Side-chain changes in a minibinder for 6-pyruvoyltetrahydropterin synthase

The starting design is an 87-residue helical minibinder, modelled against 6-pyruvoyltetrahydropterin synthase from Vulcanisaeta. All structures and effects described here are computed, and none has been checked by experiment.

Target sequence: MKFMFSGAHRVRFSDIYGNVHGHNYDVTIRLCVRGRRMLVTDIDKIRREVQGIVNTFDGKYIKSSMESAQGLMPGELVEIPCIPEGATGECVAWYFIDSVMGILSRLGINDVVEVQVIVCDSPMNCFEARSS

Starting binder: SIEKEWEKVKEAGEKAKDIKSQKKALKLIKKLIKRLRKKFPGLFGRFFFVLDAAVEMLEEAIKKGDVAAGKEYVDILVRLQLQLVNQ

Modelled complex:
């Protein structure tokens, strides 16, 4: 499954001037299934749930939960669990791992043995997370 | 219920204006984290990792007597726990 959204963030590492900047995020989610194909209706349910989450990110500043609000402009924020330095692509990837695993649990879908999420903030810069 | 326990955490967080009240909020926050782990076995590992880190930061702020930092971490913990409560 593949999704896209536009978001802004800032990641402050100690010796680099981190400014608020925007990306077109590319999110790829792969479900690894054991021994049997998933029902099309289950895939459609998962896709709709994930699209709903992606929509909450679109056009937002992606704030780390531990990031200081100092110097952030007023506006629409989406907050994810991450580090004090800011919302990294790794944290976004893990947010989608946690979200998809939660969706699978709520829907009672047991056929999935691994979830892989790849988040790219540019063609050259990608972050991968796996449930296993 | 977990929702009622979060309401207690929220209320304690709103009142956490000094070190004593922040210690009280911390006890409720830790109790709710244990309930959430039982509700979501093997799920939301990144959320729980960040919750644990924020608890450590709140504990450090309380130890230093840093009331402003303590309030900030209490508010962080209240918001993060709500995300899990709403799952």
């Amino acid at each position: 499954m593949k999704f896209m959204f536009s978001g802004a963030h800032r990641v402050r590492f100690s010796d680099i001037y981190g400014n608020v900047h925007g990306h077109n995020y590319d999110v790829t989610i792969r479900l690894c299934v054991r021994g049997r194909r998933m029902l099309v209706t289950d895939i459609d349910k998962i896709r709709r749930e994930v699209q709903g989450i992606v929509n909450t990110f679109d056009g937002k500043y992606i704030k780390s939960s531990m990031e200081s609000a100092q110097g952030l402009m007023p506006g629409e924020l989406v907050e994810i669990p991450c580090i004090p330095e800011g919302a990294t692509g790794e944290c976004v990837a893990w947010y989608f791992i946690d979200s998809v695993m939660g969706i699978l649990s709520r829907l009672g879908i047991n056929d999935v043995v691994e979830v892989q999420v790849i988040v790219c903030d540019s063609p050259m810069n990608c972050f991968e997370a796996r449930s296993s | 219920s977990i929702e009622k326990e979060w309401e207690k955490v929220k209320e304690a967080g709103e009142k956490a204006k000094d070190i004593k009240s922040q210690k009280k909020a911390l006890k409720l926050i830790k109790k709710l984290i244990k309930r959430l782990r039982k509700k979501f076995p093997g799920l939301f590992g990144r959320f729980f990792f960040v919750l644990d880190a924020a608890v450590e930061m709140l504990e450090e702020a309380i130890k230093k007597g840093d009331v402003a930092a303590g309030k900030e971490y209490v508010d962080i913990l209240v918001r993060l726990q709500l995300q899990l409560v709403n799952q």

The binder's Leu43 and Phe44, in a loop, lie against a target helix bearing Asp98, Met101, Gly102 and Ser105. Its third helix then opens with Gly45, Arg46 and Phe47, whose backbones all hydrogen-bond to the target's Asp98. From the fourth helix, Leu80 rests on the target's Ser65 and Pro81, and Arg79 forms a salt bridge with the target's Glu79. Every substitution below is in the binder, and each design is compared with the parent sequence, meaning the best one so far.

1. What happens with histidine in place of Phe47 and valine in place of Ala54? Predicted binding is greatly reduced, and the model cannot place the binder reliably. Phe47 normally packs against the target's Pro81, Tyr95 and Asp98, while Ala54 has no lasting contact. Histidine is smaller and more polar than phenylalanine, but either substitution could be responsible.

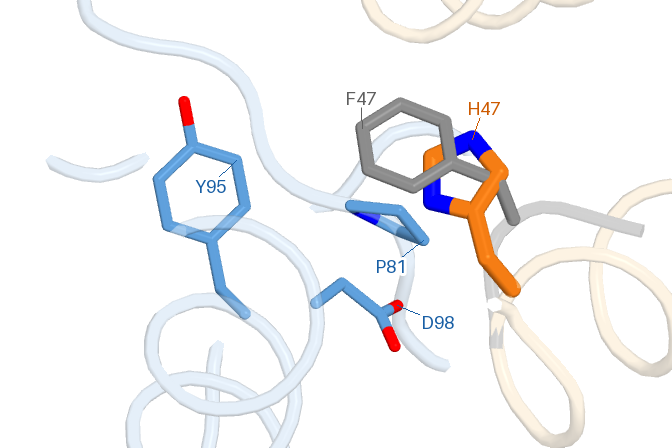
Histidine in place of Phe47 near the target's Pro81, Tyr95 and Asp98, with the old side chain gray, the new one orange and target residues blue. Throughout, dashed lines are the polar contacts of just the one model drawn; the description keeps to bonds found in a majority of the models.

2. How does the binder fare with isoleucine in place of Phe47 and methionine in place of Ala54? This pair is expected to reduce affinity sharply, again leaving no dependable binding arrangement. Both new side chains are hydrophobic, but one replaces a flat ring and the other adds bulk, and their effects cannot be separated.

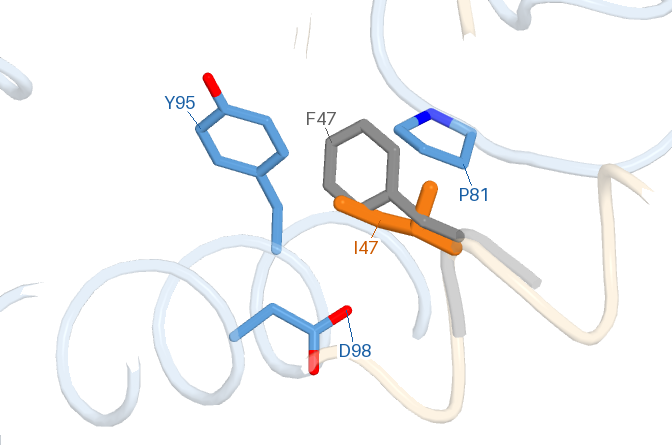
Isoleucine in place of Phe47, with the target's Pro81, Tyr95 and Asp98.

3. What about leucine in place of Phe47, alone? Predicted binding is reduced. Leucine keeps the contact with the target's Pro81 and the backbone hydrogen bond to Asp98, but loses the ring's packing against Tyr95 and Asp98. In this parent sequence that loss may outweigh a new contact between the binder's Ile76 and the target's Met66.

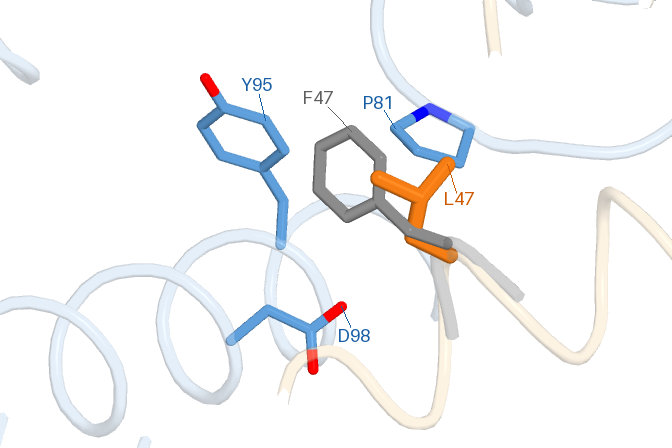
Leucine in place of Phe47, with the target's Pro81, Tyr95 and Asp98.

4. What follows from valine in place of Leu43 and tryptophan in place of Phe47? Predicted binding falls steeply, and no trustworthy complex emerges. Valine shortens the side chain lying on the target's Met101 and Ser105, while tryptophan enlarges the ring beside Pro81. Either could upset the fit.

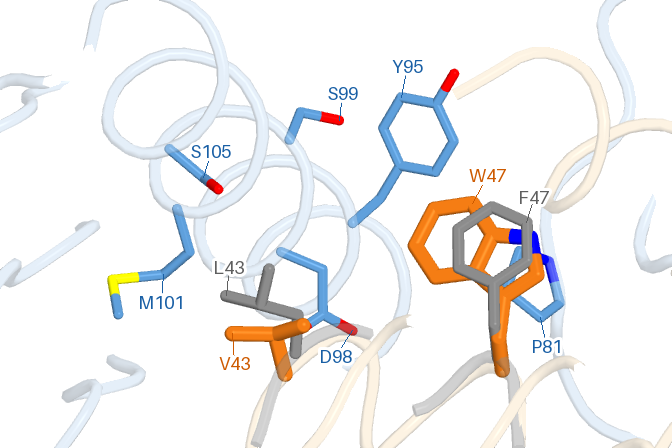
Valine in place of Leu43 and tryptophan in place of Phe47, with the target's Pro81, Tyr95, Asp98, Met101 and Ser105.

5. What does valine in place of Ala54 do by itself? It is expected to reduce affinity greatly, with the binder's position left uncertain. Alanine has no regular target contact, so lost contacts offer no explanation, though a branched side chain may crowd or strain the third helix. This substitution alone could account for the result of design 1.

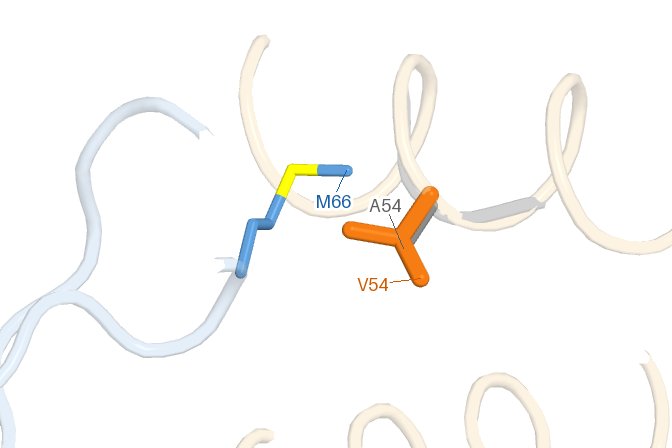
Valine in place of Ala54, laid onto the earlier design's pose, with the target's Met66.

6. What comes of arginine in place of Gly45 and glutamate in place of Ala53? Predicted binding is improved, and this becomes the parent sequence. Arg45 keeps the backbone hydrogen bond to the target's Asp98 and adds one to the backbone of Ser131, while the binder's Val50 loses contact with the target's Met66. Glu53, like the alanine, stays clear of the target. The added bond is a plausible contributor, but neither substitution is tested alone.

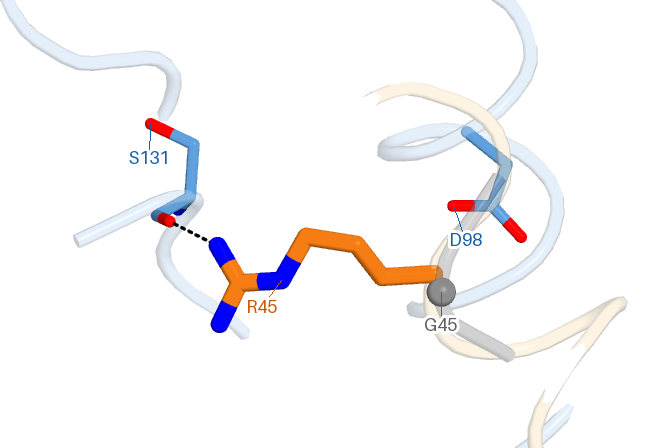
Arginine in place of Gly45, with the target's Asp98 and Ser131.

7. How does this parent sequence respond to valine in place of Phe47? Predicted binding is essentially unchanged, and the substitution is not kept. Here Phe47 packs only on the target's Pro81, and valine preserves both that contact and the backbone bond to Asp98, while the binder's Val50 regains Met66. With the ring no longer resting on Tyr95, there may be less to lose than in design 3.

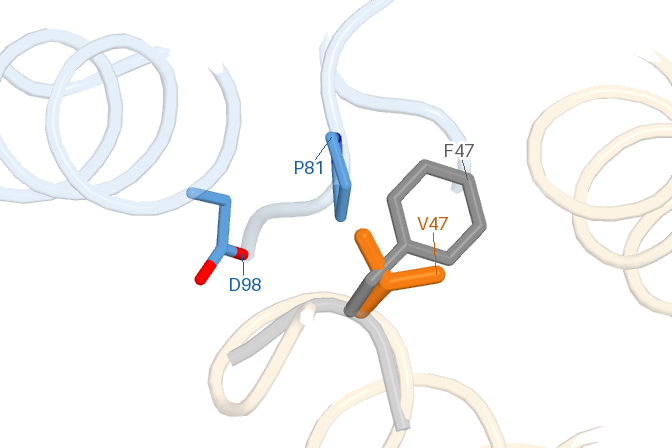
Valine in place of Phe47, with the target's Pro81 and Asp98.

8. What is the effect of valine in place of Leu43 on its own? Predicted binding is much reduced. Valine still touches the target's Met101 but no longer reaches Ser105, and contact between the binder's Phe44 and the target's Gly102 does not compensate. Leucine's length and shape appear to suit this helix surface, which may also explain design 4.

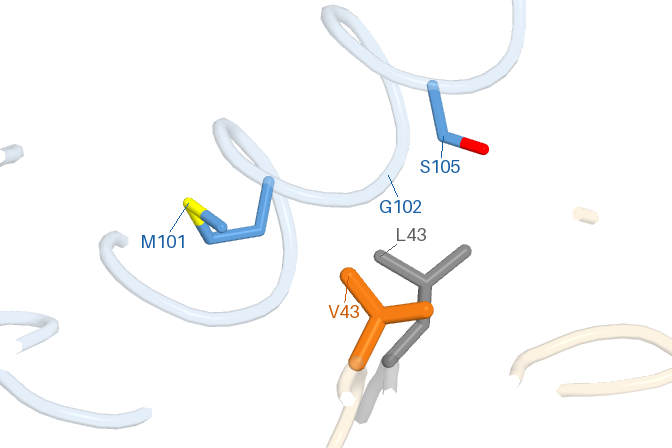
Valine in place of Leu43, with the target's Met101, Gly102 and Ser105.

9. And phenylalanine in place of Leu43, with lysine in place of Ile76? Together they are expected to reduce affinity severely, and the model finds no convincing placement. The ring may fit poorly where leucine meets the target's Met101 and Ser105, or lysine's charge may be unwelcome where isoleucine packs on Ser65 and Met66.

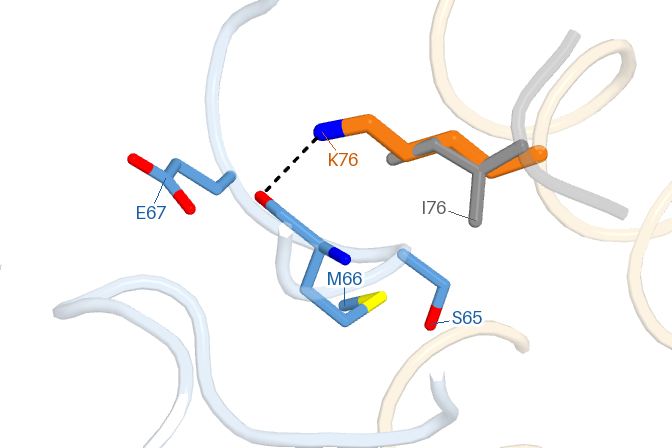
Lysine in place of Ile76, with the target's Ser65, Met66 and Glu67.

10. What happens with arginine in place of Lys34? Predicted binding stays about the same, so the parent sequence stands. Both residues are positively charged, and neither engages the target from this position on the binder's second helix.

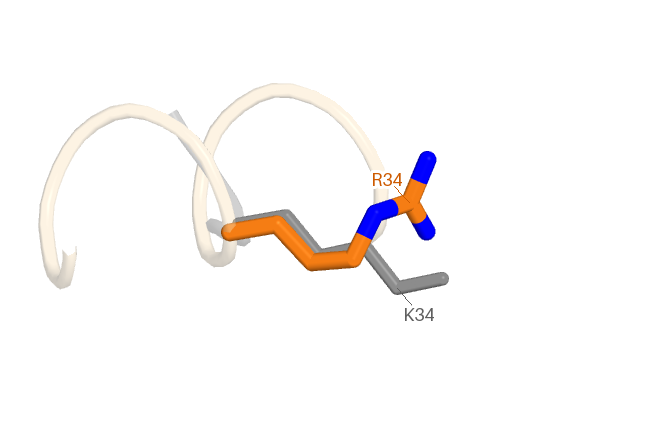
Arginine in place of Lys34, with no target residue close enough to be drawn.

11. How about tryptophan in place of Arg46? This substitution is expected to enhance affinity and is carried forward. Arginine packs on the target's Trp94. Tryptophan keeps that contact and the backbone bond to Asp98, adds packing on Pro81 and Cys91, and hydrogen-bonds to the backbone of Pro81. A broad ring carrying an NH donor seems well suited here, although the binder's Gln83 loses its bond to the backbone of the target's Glu79.

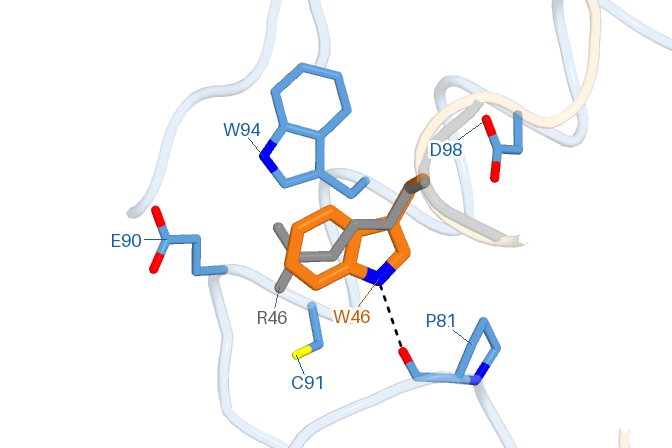
Tryptophan in place of Arg46, with the target's Pro81, Glu90, Cys91, Trp94 and Asp98.

12. What do isoleucine in place of Arg45 and arginine in place of Leu80 bring? Predicted binding is strongly reduced, and no reliable complex forms in the model. Isoleucine's side chain cannot hydrogen-bond to the target's Ser131. Arginine puts a charge where leucine packs on Ser65 and Pro81, near the target's positive Lys63. Either could be costly.

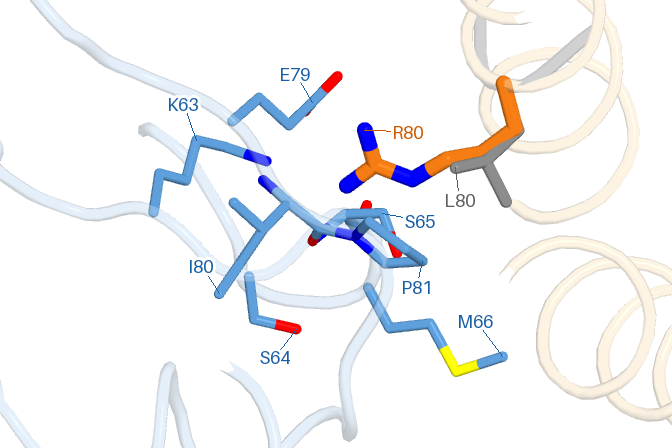
Arginine in place of Leu80, laid onto the earlier design's pose, with the target's Lys63, Ser65, Met66, Glu79 and Pro81.

13. What does methionine in place of Leu51 do? Predicted binding is improved, and methionine joins the parent sequence. Neither residue makes sustained contact with the target, so the interface does not explain the gain. Altered packing within the binder is one possibility.

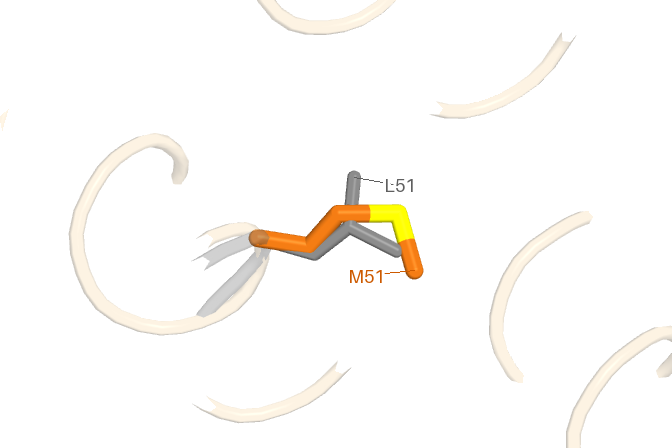
Methionine in place of Leu51, with no target residue close enough to be drawn.

14. How does tyrosine in place of Trp46 compare? It is expected to reduce affinity. Tyrosine still packs on the target's Pro81, Cys91 and Trp94 and keeps the backbone bond to Asp98, but the hydrogen bond to Pro81 disappears. This suggests that tryptophan's ring NH matters as well as its aromatic surface.

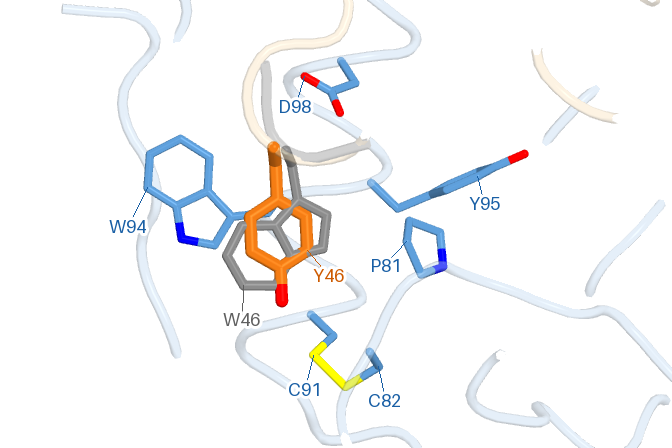
Tyrosine in place of Trp46, with the target's Pro81, Cys91, Trp94 and Asp98.

15. What about tyrosine in place of Phe47 and serine in place of Ala54? Predicted binding is about unchanged, and neither is kept. Tyrosine retains the contact with the target's Pro81 and the backbone bond to Asp98, and adds packing on Tyr95 and Asp98. Serine, like alanine in this parent sequence, only grazes Met66. The extra packing brings no net gain in this pair, and a small residue at 54 seems tolerated.

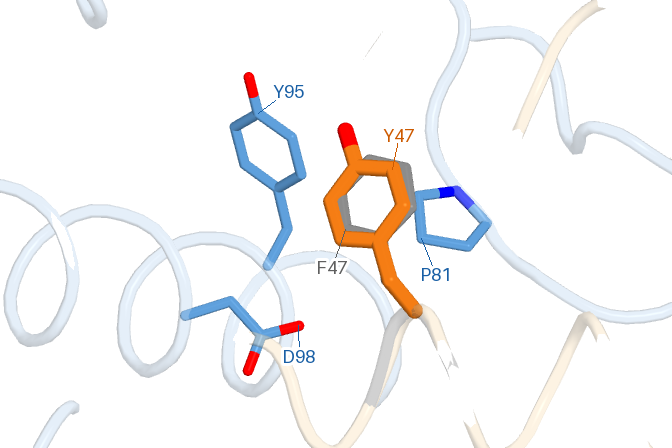
Tyrosine in place of Phe47, with the target's Pro81, Tyr95 and Asp98.

16. What results from threonine in place of Phe47 and arginine in place of Met57? The pair is expected to enhance affinity and enters the parent sequence. Threonine keeps the packing on the target's Pro81 and the backbone bond to Asp98, and adds another hydrogen bond to Asp98, presumably through its hydroxyl. Arginine's long chain lies on the target's Met66 and Pro84, where methionine had no steady contact. The binder's Trp46 stops packing on Pro81 but stays hydrogen-bonded to it. Either substitution, or both, may supply the gain.

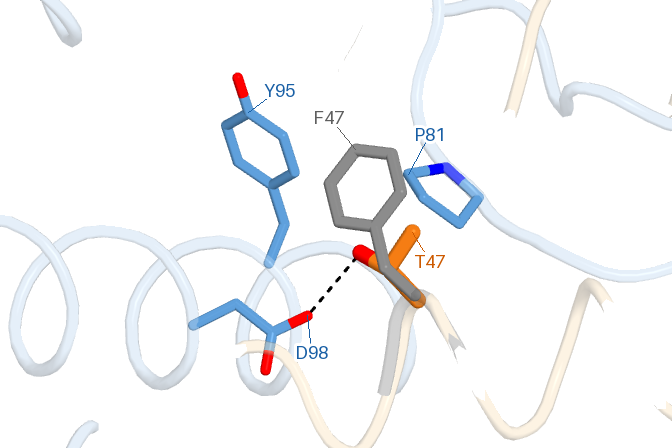
Threonine in place of Phe47, with the target's Pro81, Tyr95 and Asp98.

17. What happens with arginine in place of Trp46 and methionine in place of Arg57? Predicted binding is reduced. Arg46 keeps its contact with the target's Trp94 and its backbone bond to Asp98, but loses Cys91 and the hydrogen bond to Pro81. Met57 only brushes Met66 and misses Pro84. These losses probably outweigh the contacts that the binder's Phe44 and Val50 regain with the target's Gly102 and Met66.

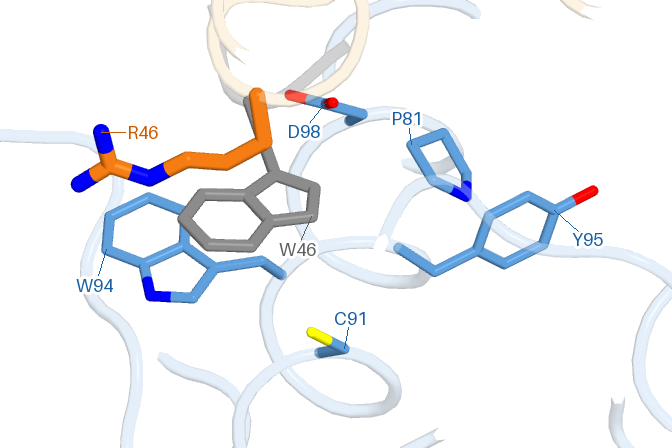
Arginine in place of Trp46, with the target's Pro81, Cys91, Trp94, Tyr95 and Asp98.

The best overall is design 16, which carries Arg45, Trp46, Thr47, Met51, Glu53 and Arg57. Its interface is modelled with confidence, and its predicted binding is greatly improved over the start.

Final binder: SIEKEWEKVKEAGEKAKDIKSQKKALKLIKKLIKRLRKKFPGLFRWTFFVMDEAVERLEEAIKKGDVAAGKEYVDILVRLQLQLVNQ

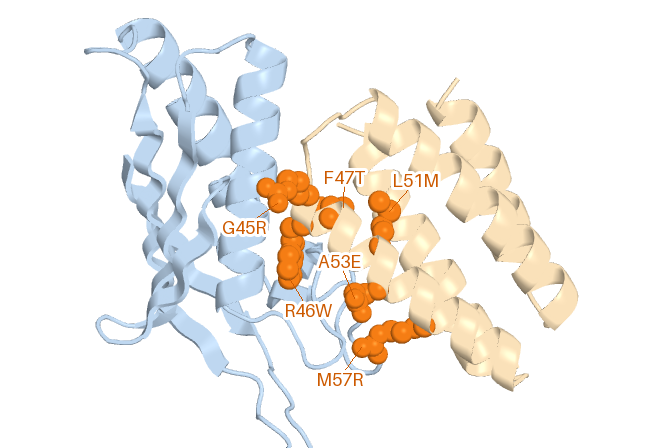
The whole final complex, with the target pale blue, the binder pale orange and side chains that differ from the start as orange spheres.

For this target, the predictions favor a helix whose first turn, binder positions 45 to 47, offers backbone hydrogen bonds to the target's Asp98. Beside it they favor leucine at 43, spanning the target's Met101 and Ser105, and tryptophan at 46, packing on Cys91 and Trp94 while hydrogen-bonding to Pro81. Position 47 needs to cover Pro81 but need not be aromatic. Threonine there, arginine at 45 reaching Ser131, and arginine at 57 lying on Met66 and Pro84 are all favored, though each arrives as part of a pair. Methionine is preferred at 51, for reasons the contacts do not reveal.

The best design also retains hydrophobic Ile76 and Leu80 against the target's Ser65, Met66 and Pro81, and the salt bridge from its Arg79 to the target's Glu79. The predictions argue against valine at 43 or 54, tyrosine or arginine at 46, and leucine at 47, at least in the starting design. On evidence from paired substitutions only, they also discourage positive charges at 76 and 80.